# Minibinder for a Burkholderiaceae Fis family transcriptional regulator

## Starting design

The starting design is a 71-residue minibinder that lays two helices against a largely helical face of its target, a Fis family transcriptional regulator from Burkholderiaceae. Every structure and outcome here is a computer prediction, and none comes from a binding experiment.

Target sequence (possibly one domain of the protein): MLLPMPRKAAEDMSLVYHLALAVCRKDQGNAHLLNELVKALYLTYYLQVSGFSDAPLDLYRHGEAALEQAGRRAIRDGVWGIGAEMAPILEEILSIHDQQLASAAMWNIIDAQDRLSRFIQSDQQSPLPAGTALGIQGDDAGFDESATSRNLQ

Starting binder sequence: DDDDDELAELADALLEFLITALADQSPDERSEILADIIKEARSYFAKKGFNPEDVEELFDALEEIIRRKLK

Predicted structure:
């Protein structure tokens, strides 16, 4: 039995993330594609915490805010996308992710994916340090809680 | 030989992405979205340095599979 190589699997996921961004920047996406971008954001952050990049935390906060706004827009207007204005933030994050995949070992990538899986199963609204403090906006359901749960199939 | 395995794995990932991206779209919307996805995927594969003839064969096959599956 041959185990799949995590680097090749990670490169397949990189393709998916870049394609999801290309579609979502034109507002032609869906809940699944937007959720793939959320996964890419948080995987990139987890690999940074493990030492595979050193981008400012604000980059990840801006990416998260863009995706949260996209989720609210989807609920409000039925439009699934982040628009062209916010796309460069996600482009930079995906570029960092590609660099991480070139330098991280198999177990680092598996560890980051495991952290993402545990986050998805948790009640946390964000893995980012300051994002949880900014999530209080009355009794909203939140894009990531509702849409992510329904579309993480 | 290793390039063939990589291209096959990426092709599988692309096919799964296309099925997911197009599943809830009308036939007219699928055509536009499919064209956009193929354009971006070609750019991605070109940057990776795959053999252009193999890539063209792949995209011809993928487009046919998608049209059959998603009618």
């Amino acid at each position: 039995m041959l185990l799949p190589m995590p680097r090749k699997a990670a490169e397949d996921m990189s393709l998916v993330y870049h394609l999801a961004l290309a579609v979502c920047r034109k507002d032609q996406g869906n809940a699944h594609l937007l959720n793939e971008l959320v996964k890419a954001l948080y995987l990139t952050y987890y690999l940074q915490v493990s030492g595979f990049s050193d981008a400012p935390l604000d980059l990840y906060r801006h990416g998260e805010a863009a995706l949260e706004q996209a989720g609210r827009r989807a609920i409000r207007d039925g439009v699934w996308g982040i628009g062209a204005e916010m796309a460069p933030i996600l482009e930079e994050i995906l570029s960092i992710h590609d660099q991480q995949l070139a330098s991280a070992a198999m177990w680092n990538i598996i560890d980051a994916q495991d952290r993402l899986s545990r986050f998805i199963q948790s009640d946390q609204q964000s893995p980012l340090p300051a994002g949880t403090a900014l999530g209080i906006q009355g009794d909203d359901a939140g894009f990531d809680e509702s849409a992510t749960s329904r579309n993480l199939q | 030989d290793d390039d063939d395995d990589e291209l096959a794995e990426l092709a599988d990932a692309l096919l799964e992405f296309l099925i997911t991206a197009l599943a809830d779209q009308s036939p007219d919307e699928r055509s536009e979205i499919l064209a956009d996805i193929i354009k971006e995927a070609r750019s991605y594969f070109a940057k990776k340095g795959f053999n252009p003839e193999d890539v063209e064969e792949l995209f011809d096959a993928l487009e046919e599979i998608i049209r059959r599956k998603l009618k």

From the binder's first helix, Phe17 rests in a hydrophobic patch of target Val16, Leu19, Ala20, Val23 and Leu33, while Leu10 meets target Asp12 and Leu15. From the second, Ile37 covers target Leu19 and Val23, and Tyr44 and Phe45 meet target Leu15. Binder Asp36 forms a salt bridge with target Lys26.

Each variant is made from, and compared with, the best design so far, called the parent.

## E6D/F45R

E6D/F45R is predicted to be very harmful, and the variant cannot be placed reliably on the target. In the parent, binder Glu6 touches target Lys8 and Phe45 lies against target Leu15. Putting a charge beside that leucine is a plausible cause, though the two replacements are not separated here.

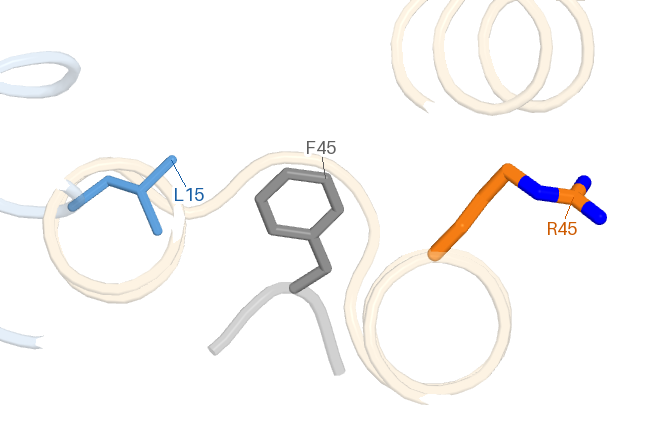
F45R near target Leu15, with the variant laid onto the parent's pose (old side chain gray, new one orange, target residues blue). Here and below, any dashes link polar atoms that lie close in one sampled model; the description keeps to bonds found in a majority of the models.

## E40K/A41V

With E40K/A41V, the design is a poorer predicted binder and its pose is uncertain. On the second helix, Glu40 lies against target Leu19 and Ala22, and Ala41 grazes Leu19. The charge reversal or the bulkier, branched valine could be responsible. The parent stays.

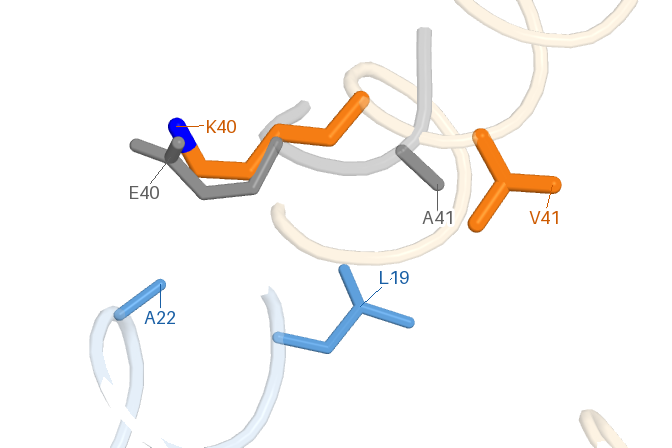
E40K/A41V with target Leu19 and Ala22.

## E40Y/Y44K

E40Y/Y44K gives a far poorer predicted binder, with no dependable pose. The parent's Tyr44 hydrogen-bonds to target Ser14 and covers Leu15 and His18. Lysine lacks that broad ring, and tyrosine at position 40 may crowd target Leu19, so either could contribute.

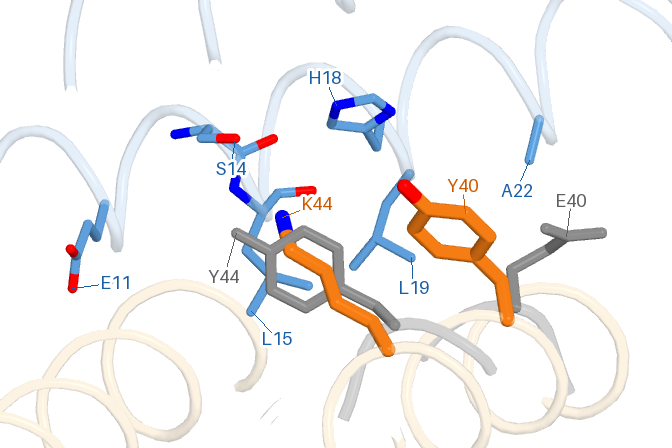
E40Y/Y44K laid onto the parent's pose, with target Ser14, Leu15, His18, Leu19 and Ala22.

## L14G

L14G is predicted to be very harmful and leaves the binding mode unresolved. Binder Leu14 only brushes target Leu15 and Leu19, too little to explain the loss. Glycine may instead destabilize the first helix or leave a cavity within the binder.

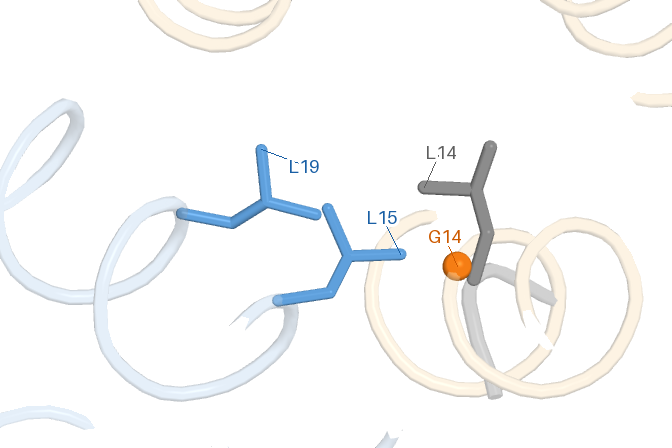
L14G beside target Leu15 and Leu19.

## I37A/A41I

The I37A/A41I variant is a much poorer predicted binder, without a trustworthy placement. Alanine probably cannot cover target Leu19 and Val23 as Ile37 does. The new isoleucine, a helical turn away, may also be too large for the space by Leu19.

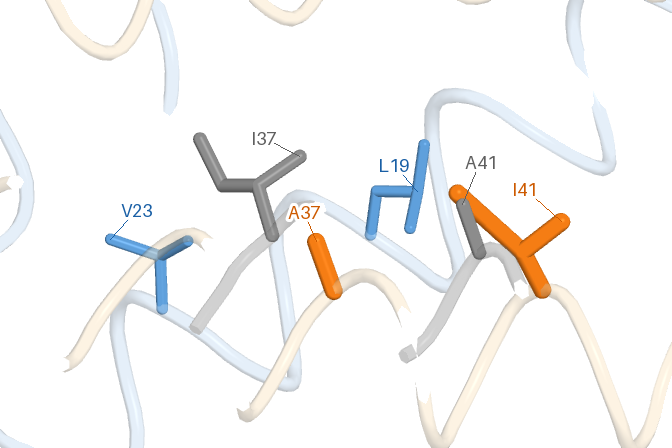
I37A/A41I with target Leu19 and Val23.

## A21L

A21L is predicted to be harmless but brings no clear gain, so the parent stays. Ala21, in the first helix, skims target Asn30 and Leu33, whereas leucine reaches Val23. Binder Lys48 gains a salt bridge with target Glu11 and binder Thr20 loses contact with target His32, changes that may roughly cancel.

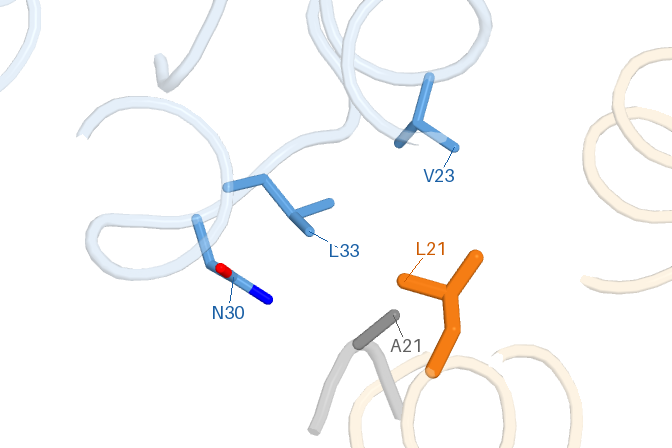
A21L among target Val23, Asn30 and Leu33.

## L10Y

L10Y makes a far better predicted binder and becomes the parent. Tyrosine keeps leucine's contacts with target Asp12 and Leu15, and also lies against Glu11 and hydrogen-bonds to it. A broad ring with a polar tip seems to suit this border between hydrophobic and acidic surface. Elsewhere, binder Ile33 reaches target Val23, and binder Glu9 no longer sits near the like-charged target Asp12.

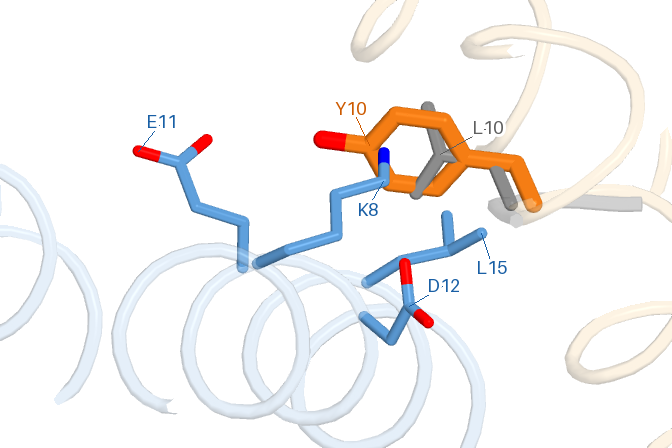
L10Y with target Lys8, Glu11, Asp12 and Leu15.

## Y10E

Y10E is predicted to be very harmful, and no convincing pose emerges. Glutamate removes the ring from target Leu15 and would bring a negative charge close to Glu11 and Asp12, where repulsion is likely. Tyr10 stays.

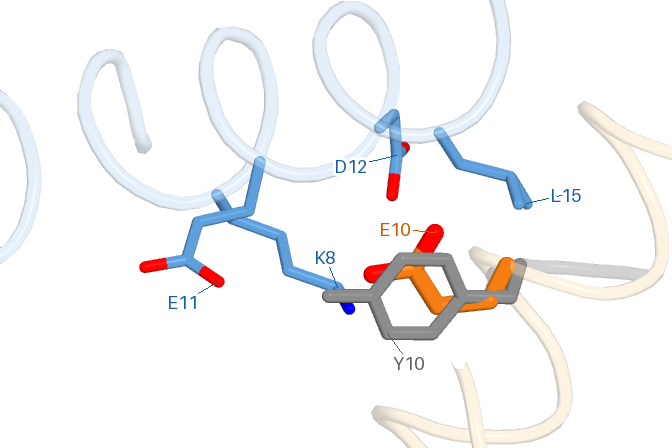
Y10E laid onto the parent's pose, near target Lys8, Glu11, Asp12 and Leu15.

## E6D/E40A

Together, E6D/E40A are predicted to be helpful, and both carry forward. Each shortens a side chain and lightens its contact: Asp6 with target Lys8, Ala40 with target Leu19 and Ala22. Removing a charge from beside hydrophobic residues may help, but neither replacement is tested alone.

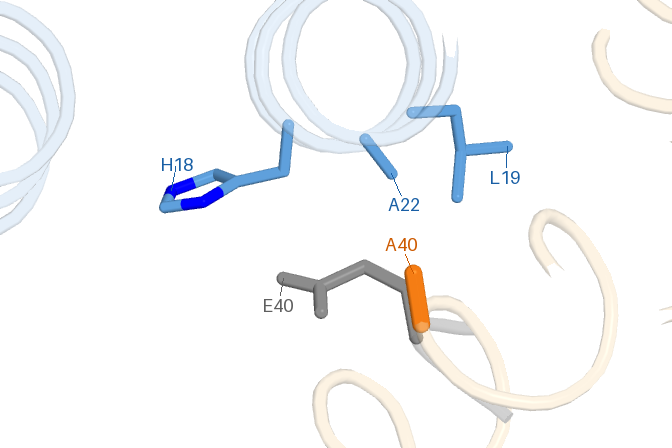
E40A with target His18, Leu19 and Ala22.

## A13E/I37V

A13E/I37V yields a poorer predicted binder. Ala13 touches target Asp12, and Glu13 brings a like charge near it while reaching Val16. Val37 keeps target Leu19 but loses Val23. Repulsion and reduced hydrophobic cover are both plausible costs.

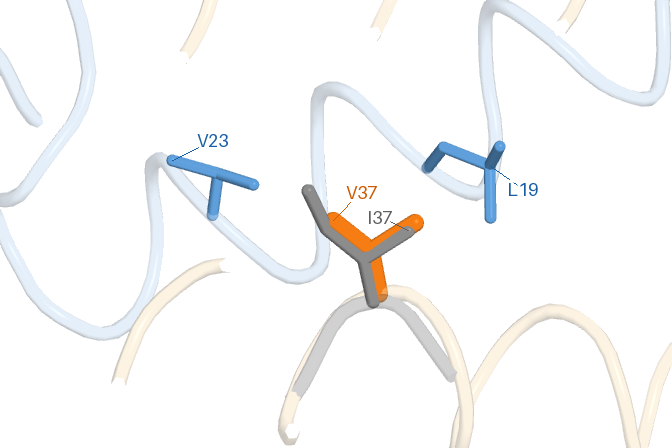
I37V beside target Leu19 and Val23.

## I37W/Y44R

I37W/Y44R is predicted to be very harmful, with the binder's position left in doubt. Tryptophan may be too large for Ile37's place on target Leu19 and Val23. Arginine replaces a tyrosine that, in this parent, covers target Ser14, Leu15 and His18 and hydrogen-bonds to the Glu11 backbone.

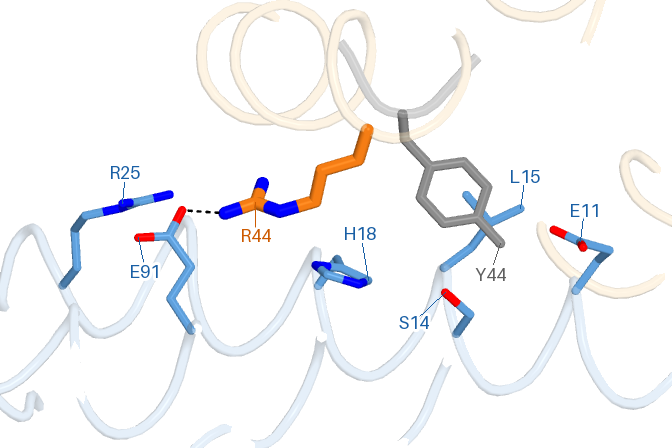
Y44R with target Glu11, Ser14, Leu15, His18, Arg25 and Glu91.

## F17M/Q25L

Combining F17M/Q25L produces a far poorer predicted binder with no reliable pose. Flexible methionine may fill the target's hydrophobic patch less well than Phe17. In the binder's loop, Gln25 hydrogen-bonds to the backbone of target Gln28, which a leucine side chain cannot do.

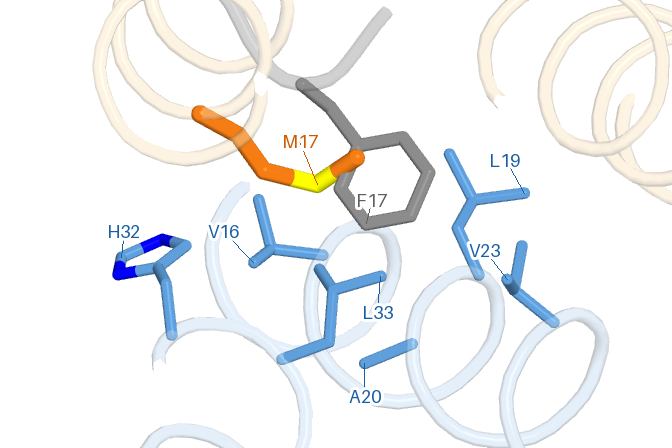
F17M with target Val16, Leu19, Ala20, Val23, His32 and Leu33.

## L14Y/F17Y

L14Y/F17Y is predicted to be very harmful, and the complex is poorly defined. Leu14 now rests against target Leu15, where tyrosine may not fit. Tyr17 would bring a hydroxyl into the hydrophobic patch, possibly without a partner. Their shares in the loss are unknown.

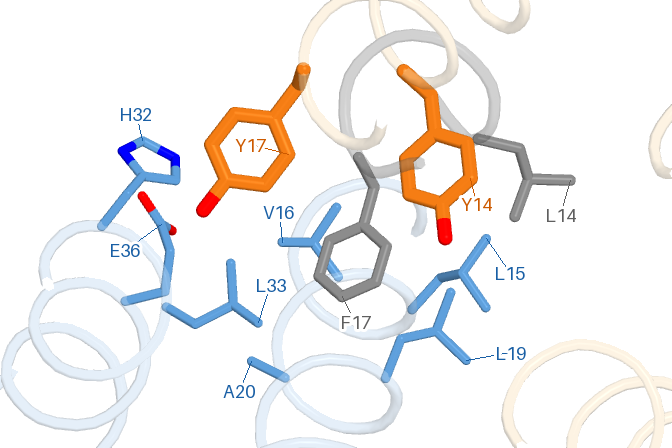
L14Y/F17Y laid onto the parent's pose, with target Leu15, Val16, Leu19, Ala20 and Leu33.

## F45M

F45M alone makes a much poorer predicted binder. Methionine only grazes target Leu15, which the phenylalanine ring contacts firmly. Binder Ala13 and Leu14 also lose their contacts with target Asp12 and Leu15, respectively. The ring appears to seat this end of the interface in a way that hydrophobicity alone does not.

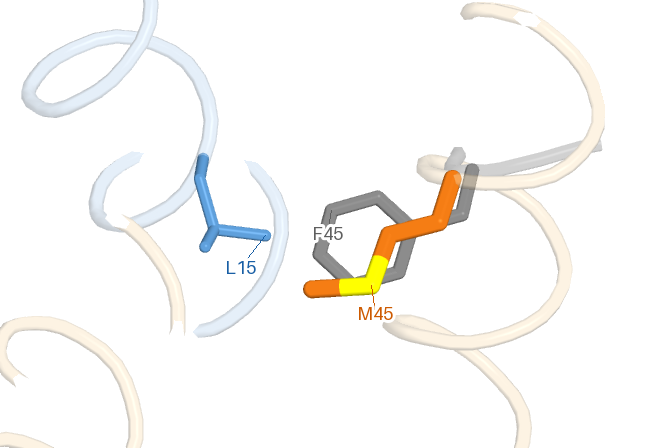
F45M beside target Leu15.

## Q25E/D36Y

Q25E/D36Y is predicted to be harmful. Glu25 hydrogen-bonds to target Asn30 instead of the Gln28 backbone, and Tyr36 trades the salt bridge with target Lys26 for contact with Gln28. Binder Ala21 takes over Thr20's backbone hydrogen bond to Asn30, and Ile33 and Ala41 gain contacts, but Phe17 loses target Ala20 and Val23. The gains apparently do not cover the losses.

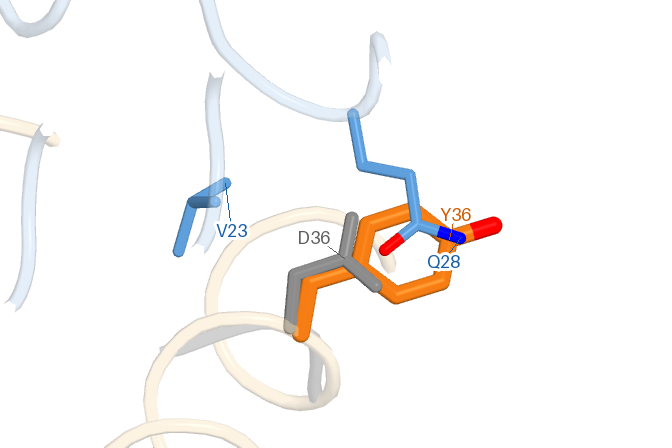
D36Y with target Val23 and Gln28, the old binder laid onto the new pose.

## Y10F/Y44F

Y10F/Y44F is predicted to be about neutral and is not kept. Phe10 touches target Glu11, Asp12 and Leu15, much like Tyr10, which has no hydrogen bond to the target in this parent. Phe44 loses the bond to the Glu11 backbone but still covers target Ser14, Leu15 and His18. The rings therefore seem to matter more than the hydroxyls.

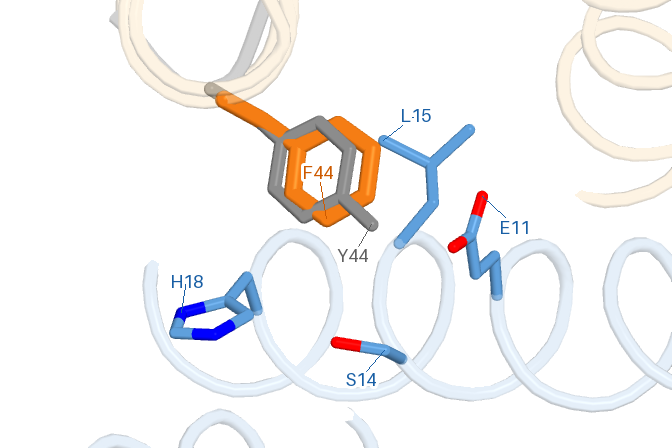
Y44F with target Glu11, Ser14, Leu15 and His18.

## A13V/Q25K

A13V/Q25K is a better predicted binder and becomes the parent. Val13 keeps the contact with target Asp12 and adds no charge. Lys25 hydrogen-bonds to the backbone of target Gly29 as well as Gln28, although binder Phe17 loses target Val23. The extra bond may secure the loop, but valine could also contribute.

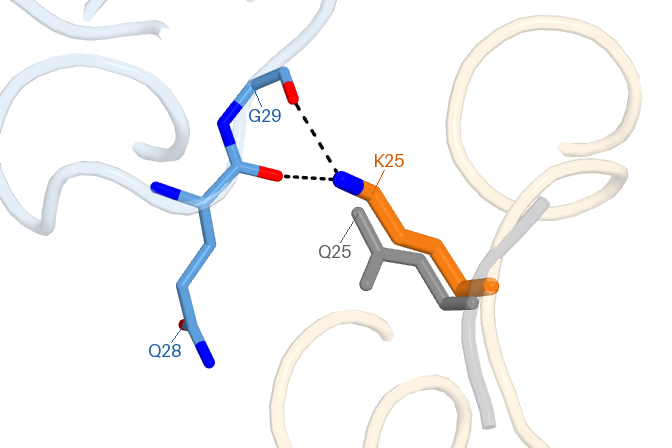
Q25K with target Gln28 and Gly29.

## D24S/F45R

D24S/F45R is predicted to be very harmful. Asp24, in the loop, hydrogen-bonds to target Asn30 and Phe45 meets target Leu15, but neither replacement holds a lasting target contact. Binder Leu14 and Ala21 also come away from target Leu15 and Leu33, respectively. The result fits a need for the ring at position 45, though Ser24 may add to the loss.

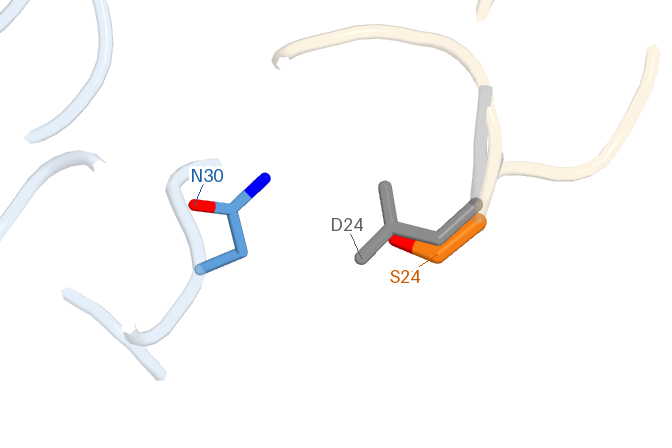
D24S beside target Asn30.

## Final design

The best design carries E6D/L10Y/A13V/Q25K/E40A. It is a far better predicted binder than the start, and its interface is modelled with confidence.

Final binder sequence: DDDDDDLAEYADVLLEFLITALADKSPDERSEILADIIKAARSYFAKKGFNPEDVEELFDALEEIIRRKLK

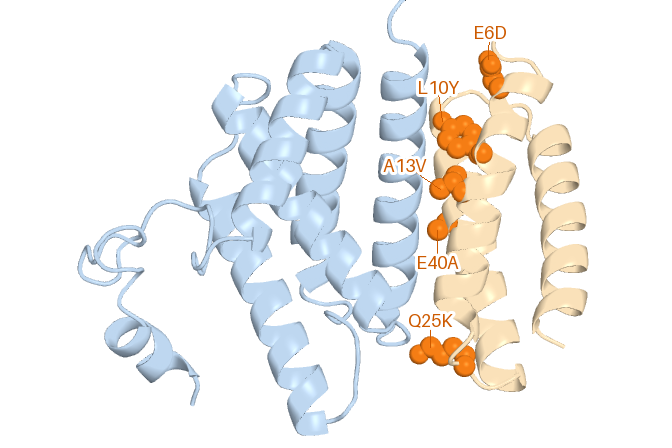
The final complex, with the target pale blue, the binder pale orange and the side chains that differ from the start as orange spheres.

## What the target wants from a binder

The predictions favor aromatic rings at binder positions 10, 44 and 45, gathered around target Leu15 together with binder Leu14. Tyrosine or phenylalanine serves at 10 and 44, while 45 favors phenylalanine over methionine. Along the rest of the hydrophobic face, they favor keeping Phe17 and Ile37, although these are only ever replaced in paired changes.

At the target's loop, the favored arrangement is polar: the backbone of binder Thr20 and binder Asp24 bond to Asn30, and binder Lys25 to the backbone of Gln28 and Gly29. Nearby, binder Asp36 pairs with target Lys26. Small, uncharged side chains appear to suit binder positions 13 and 40.

The predictions argue against acids at binder positions 10 and 13, near target Glu11 and Asp12, against glycine at 14, and against charged side chains in place of the rings around target Leu15.